# Antibody mutations at the interface with a DUF2642 protein

The target was a DUF2642 domain-containing protein from Paenibacillus: MNQPYAVQPQPIFEVQPFVVQALQSLLGQTLVLETPRGSVSGALKDVKPDHVVVHGTDGNLYFVAVCHIIWIMPVK

The starting antibody Fv, numbered sequentially along each chain, was: VH: EVQLVQSGAEVKKPGSSVKVSCKASGYPFSINLLSWVRQAPGQGLEWMGEILPIYGTAYYAQKFQGRVTITADESTSTAYMELSSLRSEDTAVYYCARLIHSENNPPYWGQGTLVTVSS VL: NFMLTQPHSVSESPGKTVTISCTRSSGSIGDILIQWYQQRPGSAPTTVIYRNSKRPSGVPDRFSGSIDSSSNSASLTISGLKTEDEADYYCQSYDDSAAVYVFGGGTKLTVL

Predicted starting complex, target first:
């Protein structure tokens, strides 16, 4: 049997528990998230260990990876 | 094409509950917010709440908090709205609607479900 | 929290042009996106305009939407009015500060 074995990539997950905790405290509130590709503004709908869900002011629903959040600005 | 198909009309007595279903097709049901909106006879549109089906997370208008329960079943792409402790004032047409929109995805509405609450 | 205010009714003759207004009570109209729904008697609402000025596929180009920052309002304009345009029209937006959808009170269009 000469077929080479494929090496399965092992997933590496980085969890940022203090950032996630801060985001959880903002559930249901308006915020601005800065990402490398621009800002996302809207209502924070959900927080998961690796991403958040934002209902944007532009009417879109965003799933934003926590590892791509540069800063978080709560908006009253 | 996007379709939102709702269960049939219901006649209910005061104090009972009603559960309306909404079967979605033609778009990614699990990752889109789906809303419930009602309209009493001769009146305007009143938003009741919404759900994000992938997480089962529901969000309610304050007026309906405590009486409405919104759920979803991803395996059937079906959302449900249950309204309890019915009163005559709850007589209305109940709509499910995907009110989220993007560049080429307008909002879409179900056909509506008449719920009549009478003695 | 803001409200969207519409006239209760408007009327105009077939072939003419009508404009239905939707005024934001507080905050700037330019900070939100307005949807417009048509509801014929006994029917569900259908989208005729979304994101201020976009038409869904199948909606005639005689339907148009605009915003005006000086009056803090959005407008639905229907040209070449037809009798089938007789319906209730609702404007709608999203209030992200309260995380709720906001509907105007509706406008009854009569085509005389």
């Amino acid at each position: 049997m000469n077929q080479p074995y494929a090496v399965q990539p092992q997933p590496i997950f980085e969890v940022q528990p203090f950032v996630v905790q801060a985001l959880q405290s903002l559930l249901g509130q308006t915020l601005v998230l800065e990402t490398p590709r621009g800002s996302v503004s809207g209502a924070l709908k959900d927080v998961k260990p690796d991403h958040v869900v934002v209902h944007g002011t532009d009417g879109n629903l965003y799933f934003v990876a926590v590892c791509h959040i540069i800063w978080i600005m709560p908006v009253k | 094409e996007v379709q939102l198909v709702q269960s049939g009309a219901e006649v209910k007595k005061p104090g009972s509950s009603v559960k309306v279903s909404c079967k979605a097709s033609g778009y990614p049901f699990s990752i889109n917010l789906l809303s419930w909106v009602r309209q009493a006879p001769g009146q305007g549109l009143e938003w009741m709440g919404e759900i994000l089906p992938i997480y089962g997370t529901a969000y309610y208008a304050q007026k309906f908090q405590g009486r409405v329960t919104i759920t979803a079943d991803e395996s059937t792409s079906t959302a449900y709205m249950e309204l309890s402790s019915l009163r005559s004032e709850d007589t209305a047409v109940y709509y499910c609607a995907r009110l989220i929109h993007s560049e080429n995805n307008p909002p879409y509405w179900g056909q509506g479900t008449l719920v009549t609450v009478s003695s | 929290n803001f409200m969207l205010t519409q006239p209760h009714s408007v009327s105009e003759s077939p072939g003419k042009t009508v404009t239905i207004s939707c005024t934001r009570s507080s905050g700037s109209i330019g900070d939100i996106l307005i949807q417009w729904y048509q509801q014929r008697p006994g029917s569900a609402p259908t989208t005729v305009i979304y994101r201020n000025s976009k038409r869904p596929s199948g909606v005639p180009d005689r339907f148009s939407g605009s915003i005006d920052s000086s009056s803090n309002s959005a407008s639905l304009t229907i040209s070449g009015l037809k009798t089938e345009d007789e319906a209730d029209y609702y404007c709608q937006s999203y209030d992200d500060s309260a995380a709720v959808y906001v509907f105007g009170g509706g406008t009854k269009l009569t085509v005389l």

All structures and binding effects were computed, not measured.

## The heavy-chain loops

After heavy-chain N32F, Y59H and I100S, the binder showed a large loss in predicted affinity relative to the starting design, which remained the parent. N32 had grazed target L61, Y59 had packed against target K45 and hydrogen-bonded to its backbone, and I100 had rested on target H55. The variant could not be placed reliably, so its contacts were unknown.

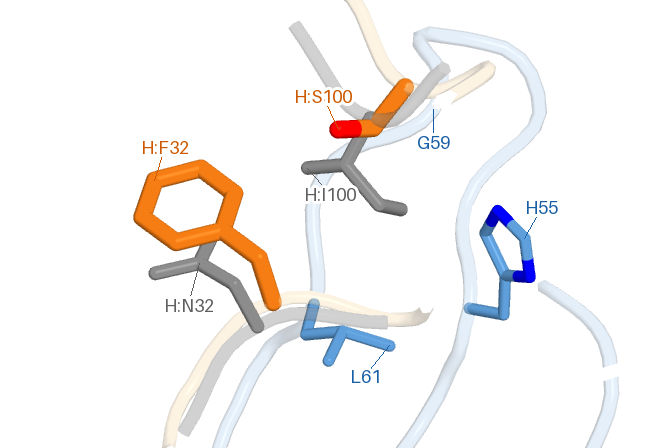
Heavy-chain I100S and N32F, with old side chains in gray, new ones in orange, and target H55, G59 and L61 in blue. In every panel, a dashed line is a polar contact in that particular model; the text counts only contacts that most of the models share.

## CDR-L3 and CDR-H3 around target H55

With light-chain Y94W and S97L applied, predicted binding was enhanced. Y94 had hydrogen-bonded to target H55; W94 kept the packing there but bonded to the backbone of target H55 and G56. Tryptophan offers both a broad ring and an NH donor, which may have suited this spot. L97 settled against target T30, which serine had only brushed, and light-chain D96 gained a hydrogen bond to target T57. Both mutations were carried forward.

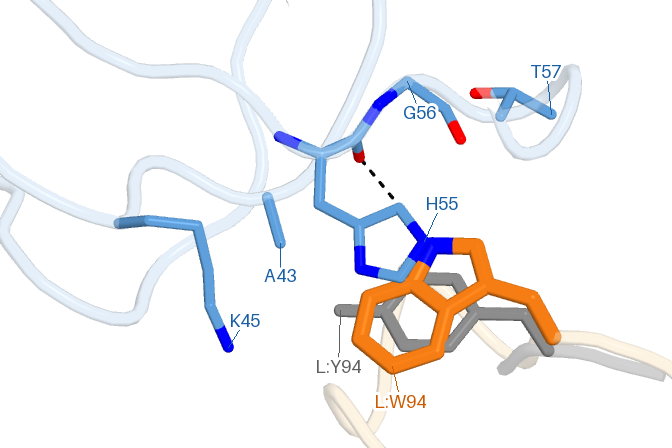
Light-chain Y94W with target H55, G56 and T57.

Swapping in light-chain W94Y and D96S left a weaker predicted binder. Tyrosine bonded to target H55 again, giving up the backbone bonds. S96 kept its backbone hydrogen bond to target T30 but lost aspartate's packing on target G42 and T57 and its bond to T57, perhaps for lack of reach.

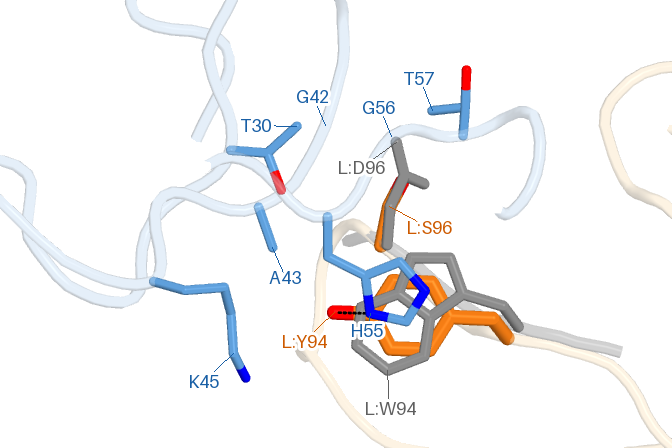
Light-chain D96S and W94Y with target T30, G42, H55 and T57.

The variant with heavy-chain I100T and light-chain W94F was predicted to bind more weakly than the parent. No dependable model of the complex emerged. Still, phenylalanine cannot donate tryptophan's hydrogen bond, and threonine offers less nonpolar surface than the isoleucine that had covered target H55 and L61.

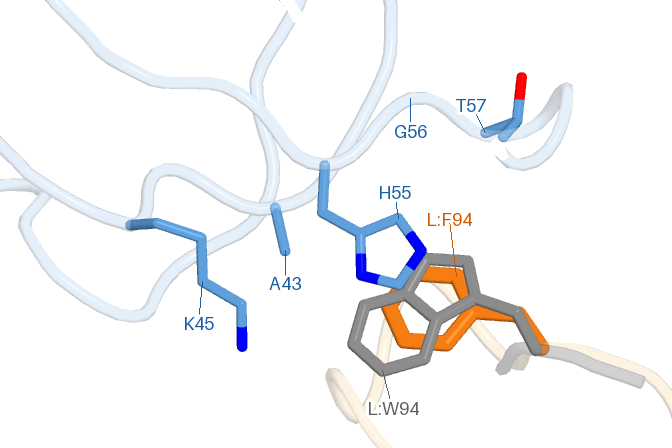
Light-chain W94F with target H55 and G56.

With light-chain W94H and D96L, the modelled binder held the target less firmly. H94 still lay against target H55 and L96 against target T57, but both positions lost their hydrogen bonds. Heavy-chain H101 also lost its grip on target G59, and light-chain L97 its packing on target T30. Packing alone apparently could not replace the polar contacts.

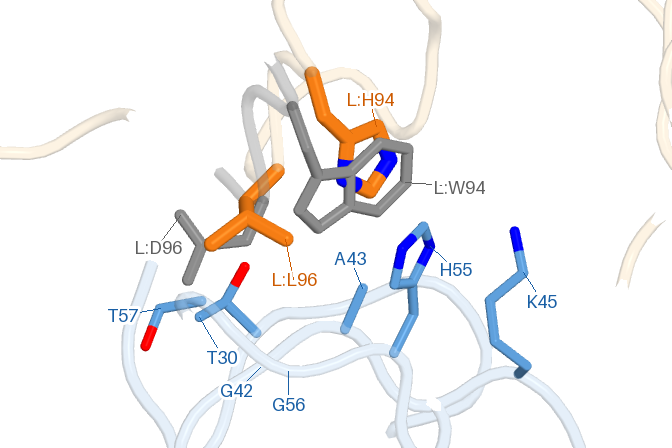
Light-chain D96L and W94H with target T30, H55 and T57.

Following heavy-chain S102T and light-chain Y101Q, the binder was predicted to bind far more weakly. S102 had only skimmed target N60, whereas Y101 had packed against target H55. Losing that ring seemed the likelier cause, but no trustworthy structure was available to check.

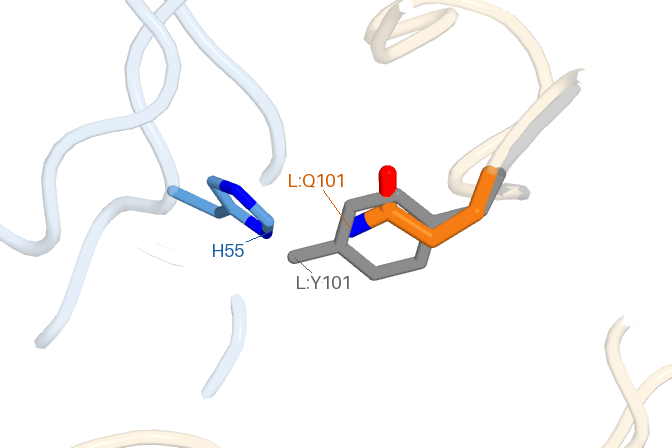
Light-chain Y101Q with target H55.

After heavy-chain H101Q with light-chain W94H and L97T, predicted affinity fell. Q101 lost the packing and backbone-to-backbone hydrogen bond with target G59, and T97 only brushed target G28 and T30. H94 did bond to target H55 this time, but heavy-chain L33 came off that residue and light-chain D96 lost its bond to target T57.

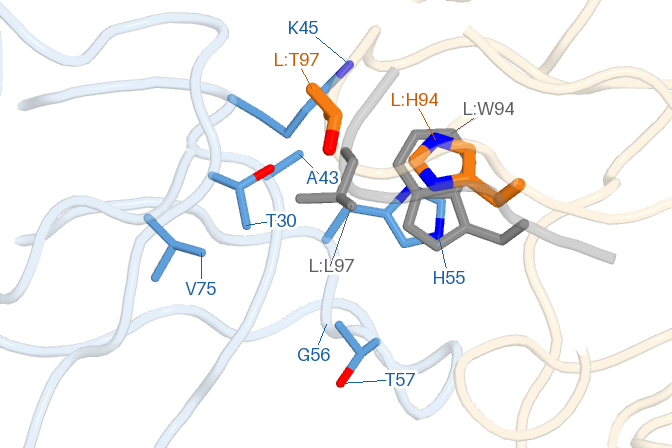
Light-chain W94H and L97T with target T30, H55 and G56.

## CDR-H2 along target K45 to H51

With heavy-chain Y55W and Y59R applied, predicted binding was greatly reduced. Y55 had lain against target K48 and H51 and hydrogen-bonded to H51, while Y59 had held target K45. The new arrangement was uncertain, but tryptophan lacks the hydroxyl, and arginine may have been repelled by the lysine.

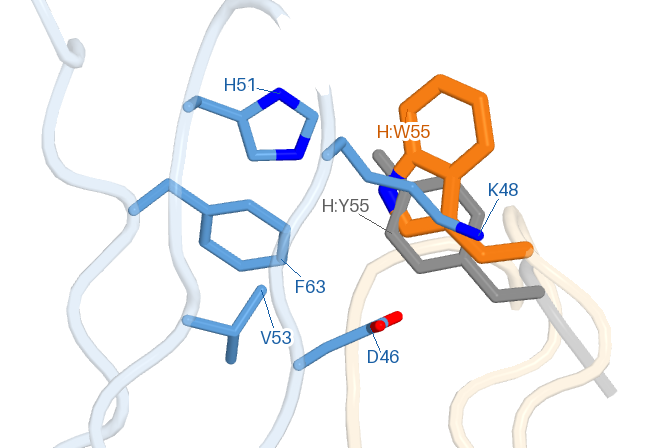
Heavy-chain Y55W with target D46, K48 and H51.

Swapping in heavy-chain Y59R with light-chain L97K and Y101F left a much weaker predicted binder. The replaced residues had contacted target K45, T30 and H55, respectively. Arginine beside target K45 was again a suspect, although without a reliable structure the three mutations could not be disentangled.

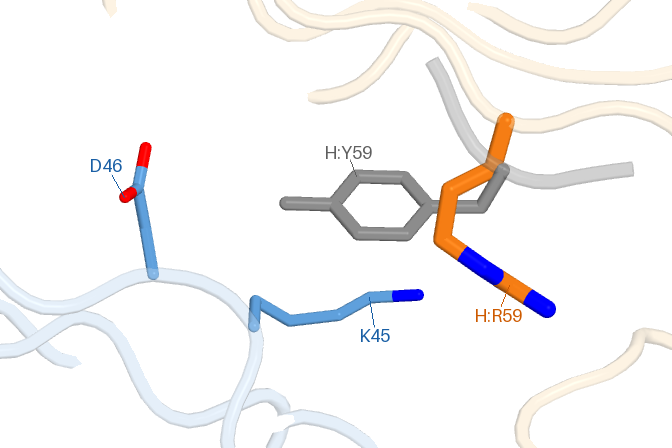
Heavy-chain Y59R with target K45 and D46.

## CDR-L1 and CDR-H1

The light-chain L33K and L97K variant was predicted to bind more tightly than the parent. K33 packed against target D58 as leucine had, while K97 kept only a glancing contact with target T30. These contacts did not explain the gain. A positive charge near the acidic target D58 may have helped, though no salt bridge appeared. This variant became the parent.

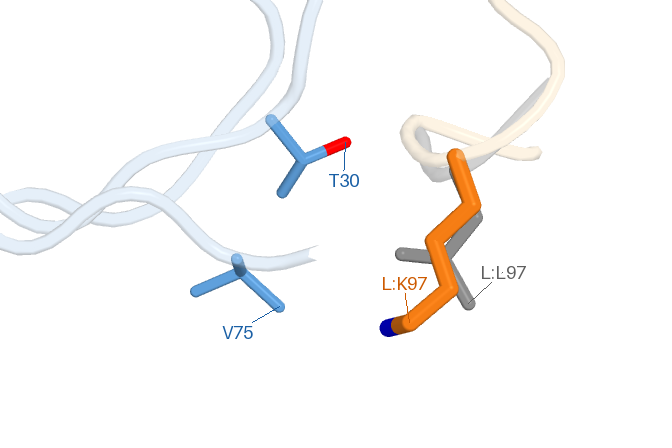
Light-chain L97K with target T30 and V75.

With heavy-chain I31V and L33I, the modelled binder held the target less firmly. V31 still met target F63, and I33 kept target L61 but lost target H55. Isoleucine branches closer to the backbone than leucine, so even this conservative exchange may have spoiled the fit.

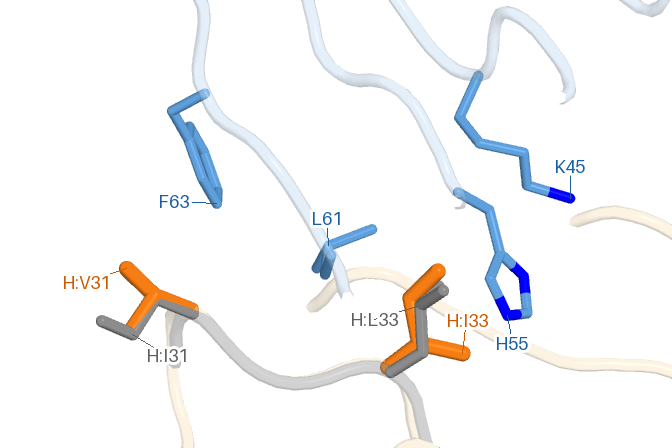
Heavy-chain L33I and I31V with target H55, L61 and F63.

## The loops around target K45 and D46

Following heavy-chain Y55H and I100S with light-chain K97N, the binder was predicted to bind far more weakly. The new histidine was well connected, hydrogen-bonding to target D46 and H51, and N97 stayed peripheral. S100, however, lost isoleucine's packing against target H55, N60 and L61, which plausibly outweighed the added bond.

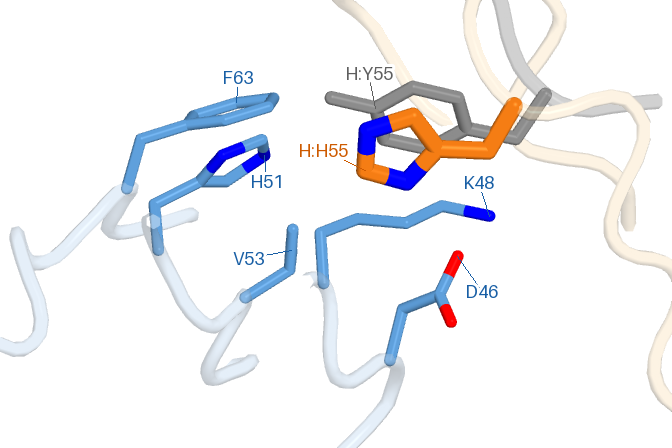
Heavy-chain Y55H with target D46, K48 and H51.

After heavy-chain L52Y, Y59D and S102Y, predicted affinity dropped sharply. Y52 added packing on target D46, Y102 packed on target N60, and D59 traded tyrosine's contacts with target K45 for a salt bridge. Meanwhile, heavy-chain H101 and light-chain R51 lost their hydrogen bonds to the target backbone at G59 and D58. The local gains may have come at the expense of the wider fit.

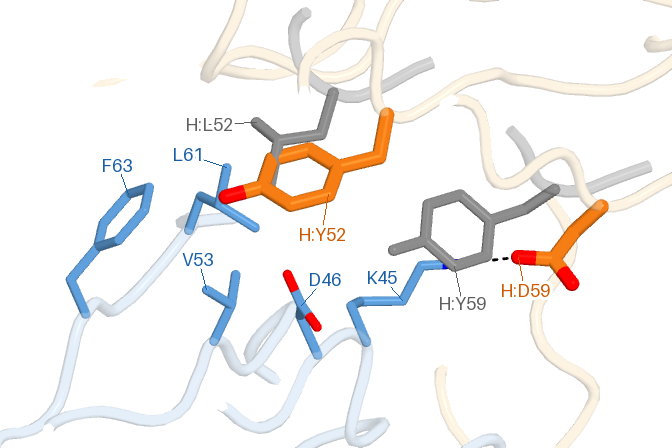
Heavy-chain L52Y and Y59D with target K45, D46, V53 and F63.

With heavy-chain A58T and light-chain K97L and A99N applied, predicted binding was greatly enhanced. L97 regained its packing on target T30 and added a backbone hydrogen bond to it. N99 bonded to target K45 where alanine had made no lasting contact, consistent with an amide oxygen accepting from lysine. T58 made no steady contact itself, though neighboring heavy-chain T57 gained packing on target D46 and heavy-chain L52 came off target F63. All three mutations entered the parent, their separate contributions unresolved.

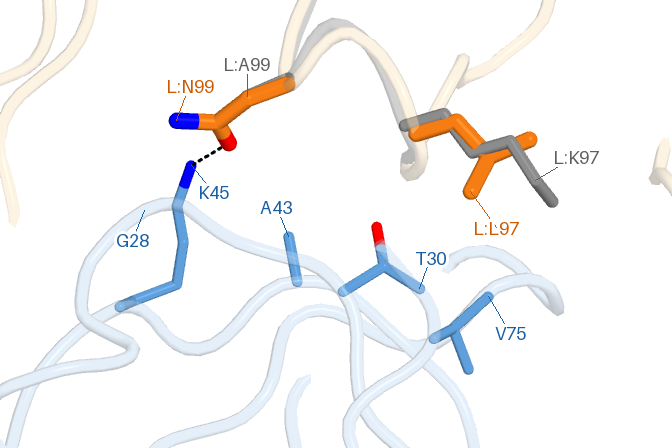
Light-chain K97L and A99N with target T30 and K45.

## The loops facing target H55 to D58

Swapping in heavy-chain I100T and light-chain K33V left a weaker predicted binder. T100 kept target H55 but lost target L61, and V33 met target D58 without a complementary charge. Light-chain Y101 gained a hydrogen bond to target H55, while light-chain D96 lost its bond to target T57.

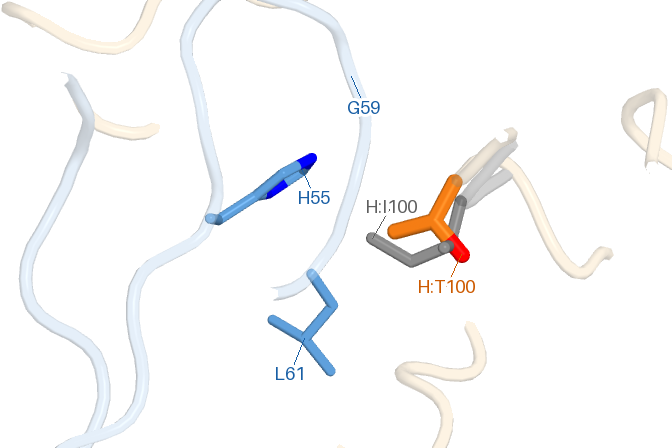
Heavy-chain I100T with target H55, G59 and L61.

The light-chain D31T, W94V and L97K variant was predicted to bind much more weakly than the parent. Position 31 grazed target T57 either way. V94 lost the bond to the backbone of target H55, K97 loosened from target T30, and light-chain D96 lost its packing on target G42 and bond to target T57. CDR-L3 seemed to have slackened as a unit.

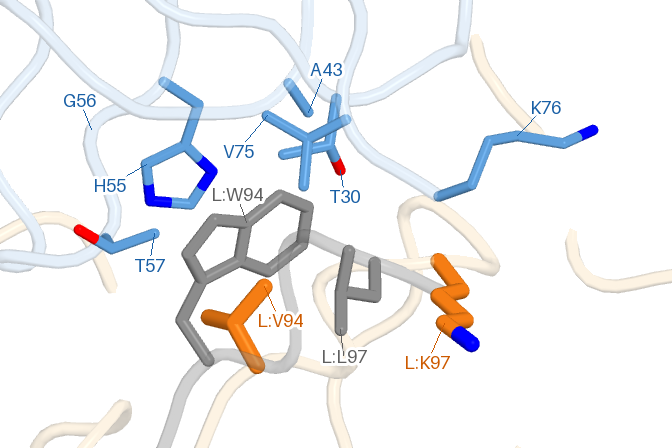
Light-chain W94V and L97K with target T30, H55 and K76.

With heavy-chain L52I and light-chain W94Y, the modelled binder held the target far less firmly. I52 preserved the packing on target V53, and Y94 bonded to target H55, though no longer to its backbone. Light-chain D96 and L97 lost their hydrogen bonds to target T57 and T30, respectively, suggesting that tryptophan had helped position its neighbors.

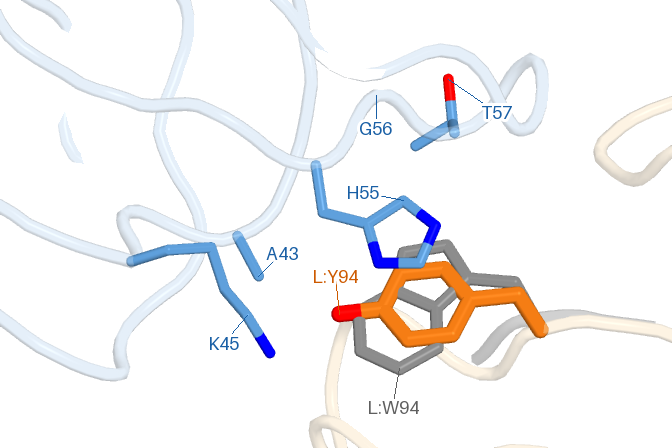
Light-chain W94Y with target H55, G56 and T57.

Following light-chain K33V, D96S and Y101V, the binder was predicted to bind far more weakly. V33 stayed against target D58, but S96 lost target G42 and T57, and V101 fell short of target H55. Heavy-chain I100 came off target L61, and the bonds to the target backbone at D58 and G59 disappeared. Smaller side chains may have left the adjoining loops unsupported.

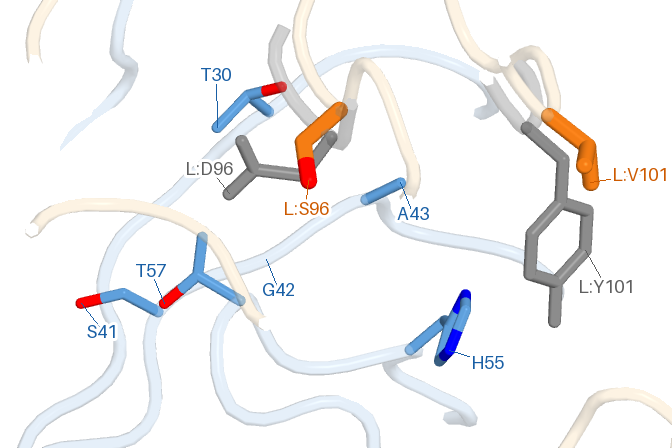
Light-chain D96S and Y101V with target G42, H55 and T57.

## What the target wants from a binder

The best design overall carried heavy-chain A58T and light-chain L33K, Y94W, S97L and A99N. Its interface was modelled with confidence, and it was predicted to bind far better than the starting design.

Its sequence was: VH: EVQLVQSGAEVKKPGSSVKVSCKASGYPFSINLLSWVRQAPGQGLEWMGEILPIYGTTYYAQKFQGRVTITADESTSTAYMELSSLRSEDTAVYYCARLIHSENNPPYWGQGTLVTVSS VL: NFMLTQPHSVSESPGKTVTISCTRSSGSIGDIKIQWYQQRPGSAPTTVIYRNSKRPSGVPDRFSGSIDSSSNSASLTISGLKTEDEADYYCQSWDDLANVYVFGGGTKLTVL

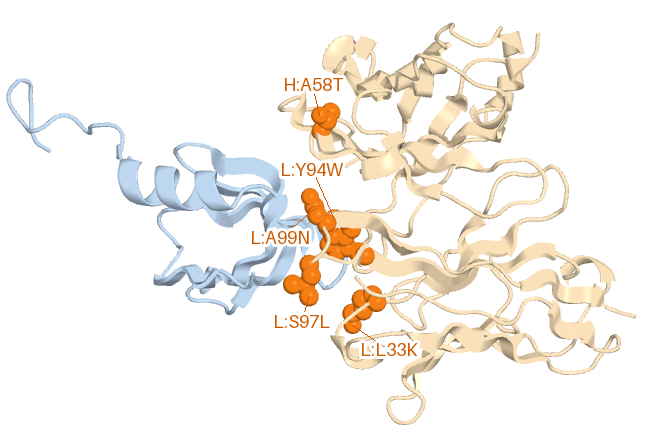
The final complex, with the target in pale blue, the binder in pale orange and side chains that differ from the start as orange spheres.

The predictions favored surrounding target H55 with aromatic light-chain W94 and Y101 and aliphatic heavy-chain L33 and I100, the latter pair also covering target L61. Elsewhere on the light chain, they favored aspartate at 96 for target T57, leucine at 97 for target T30, asparagine at 99 for target K45, and probably lysine at 33 near target D58. On the heavy chain, they favored keeping Y55 and Y59, which combined packing with hydrogen bonds at target H51 and K45. The salt bridge from heavy-chain E50 to target K45 was retained, but E50 was never varied.

The predictions disfavored smaller or more polar side chains around target H55, replacements for light-chain W94 or either of those heavy-chain tyrosines, and new contacts that came with losing the bonds to the target backbone at D58 and G59. Because every variant combined mutations, each single-position preference remained an inference.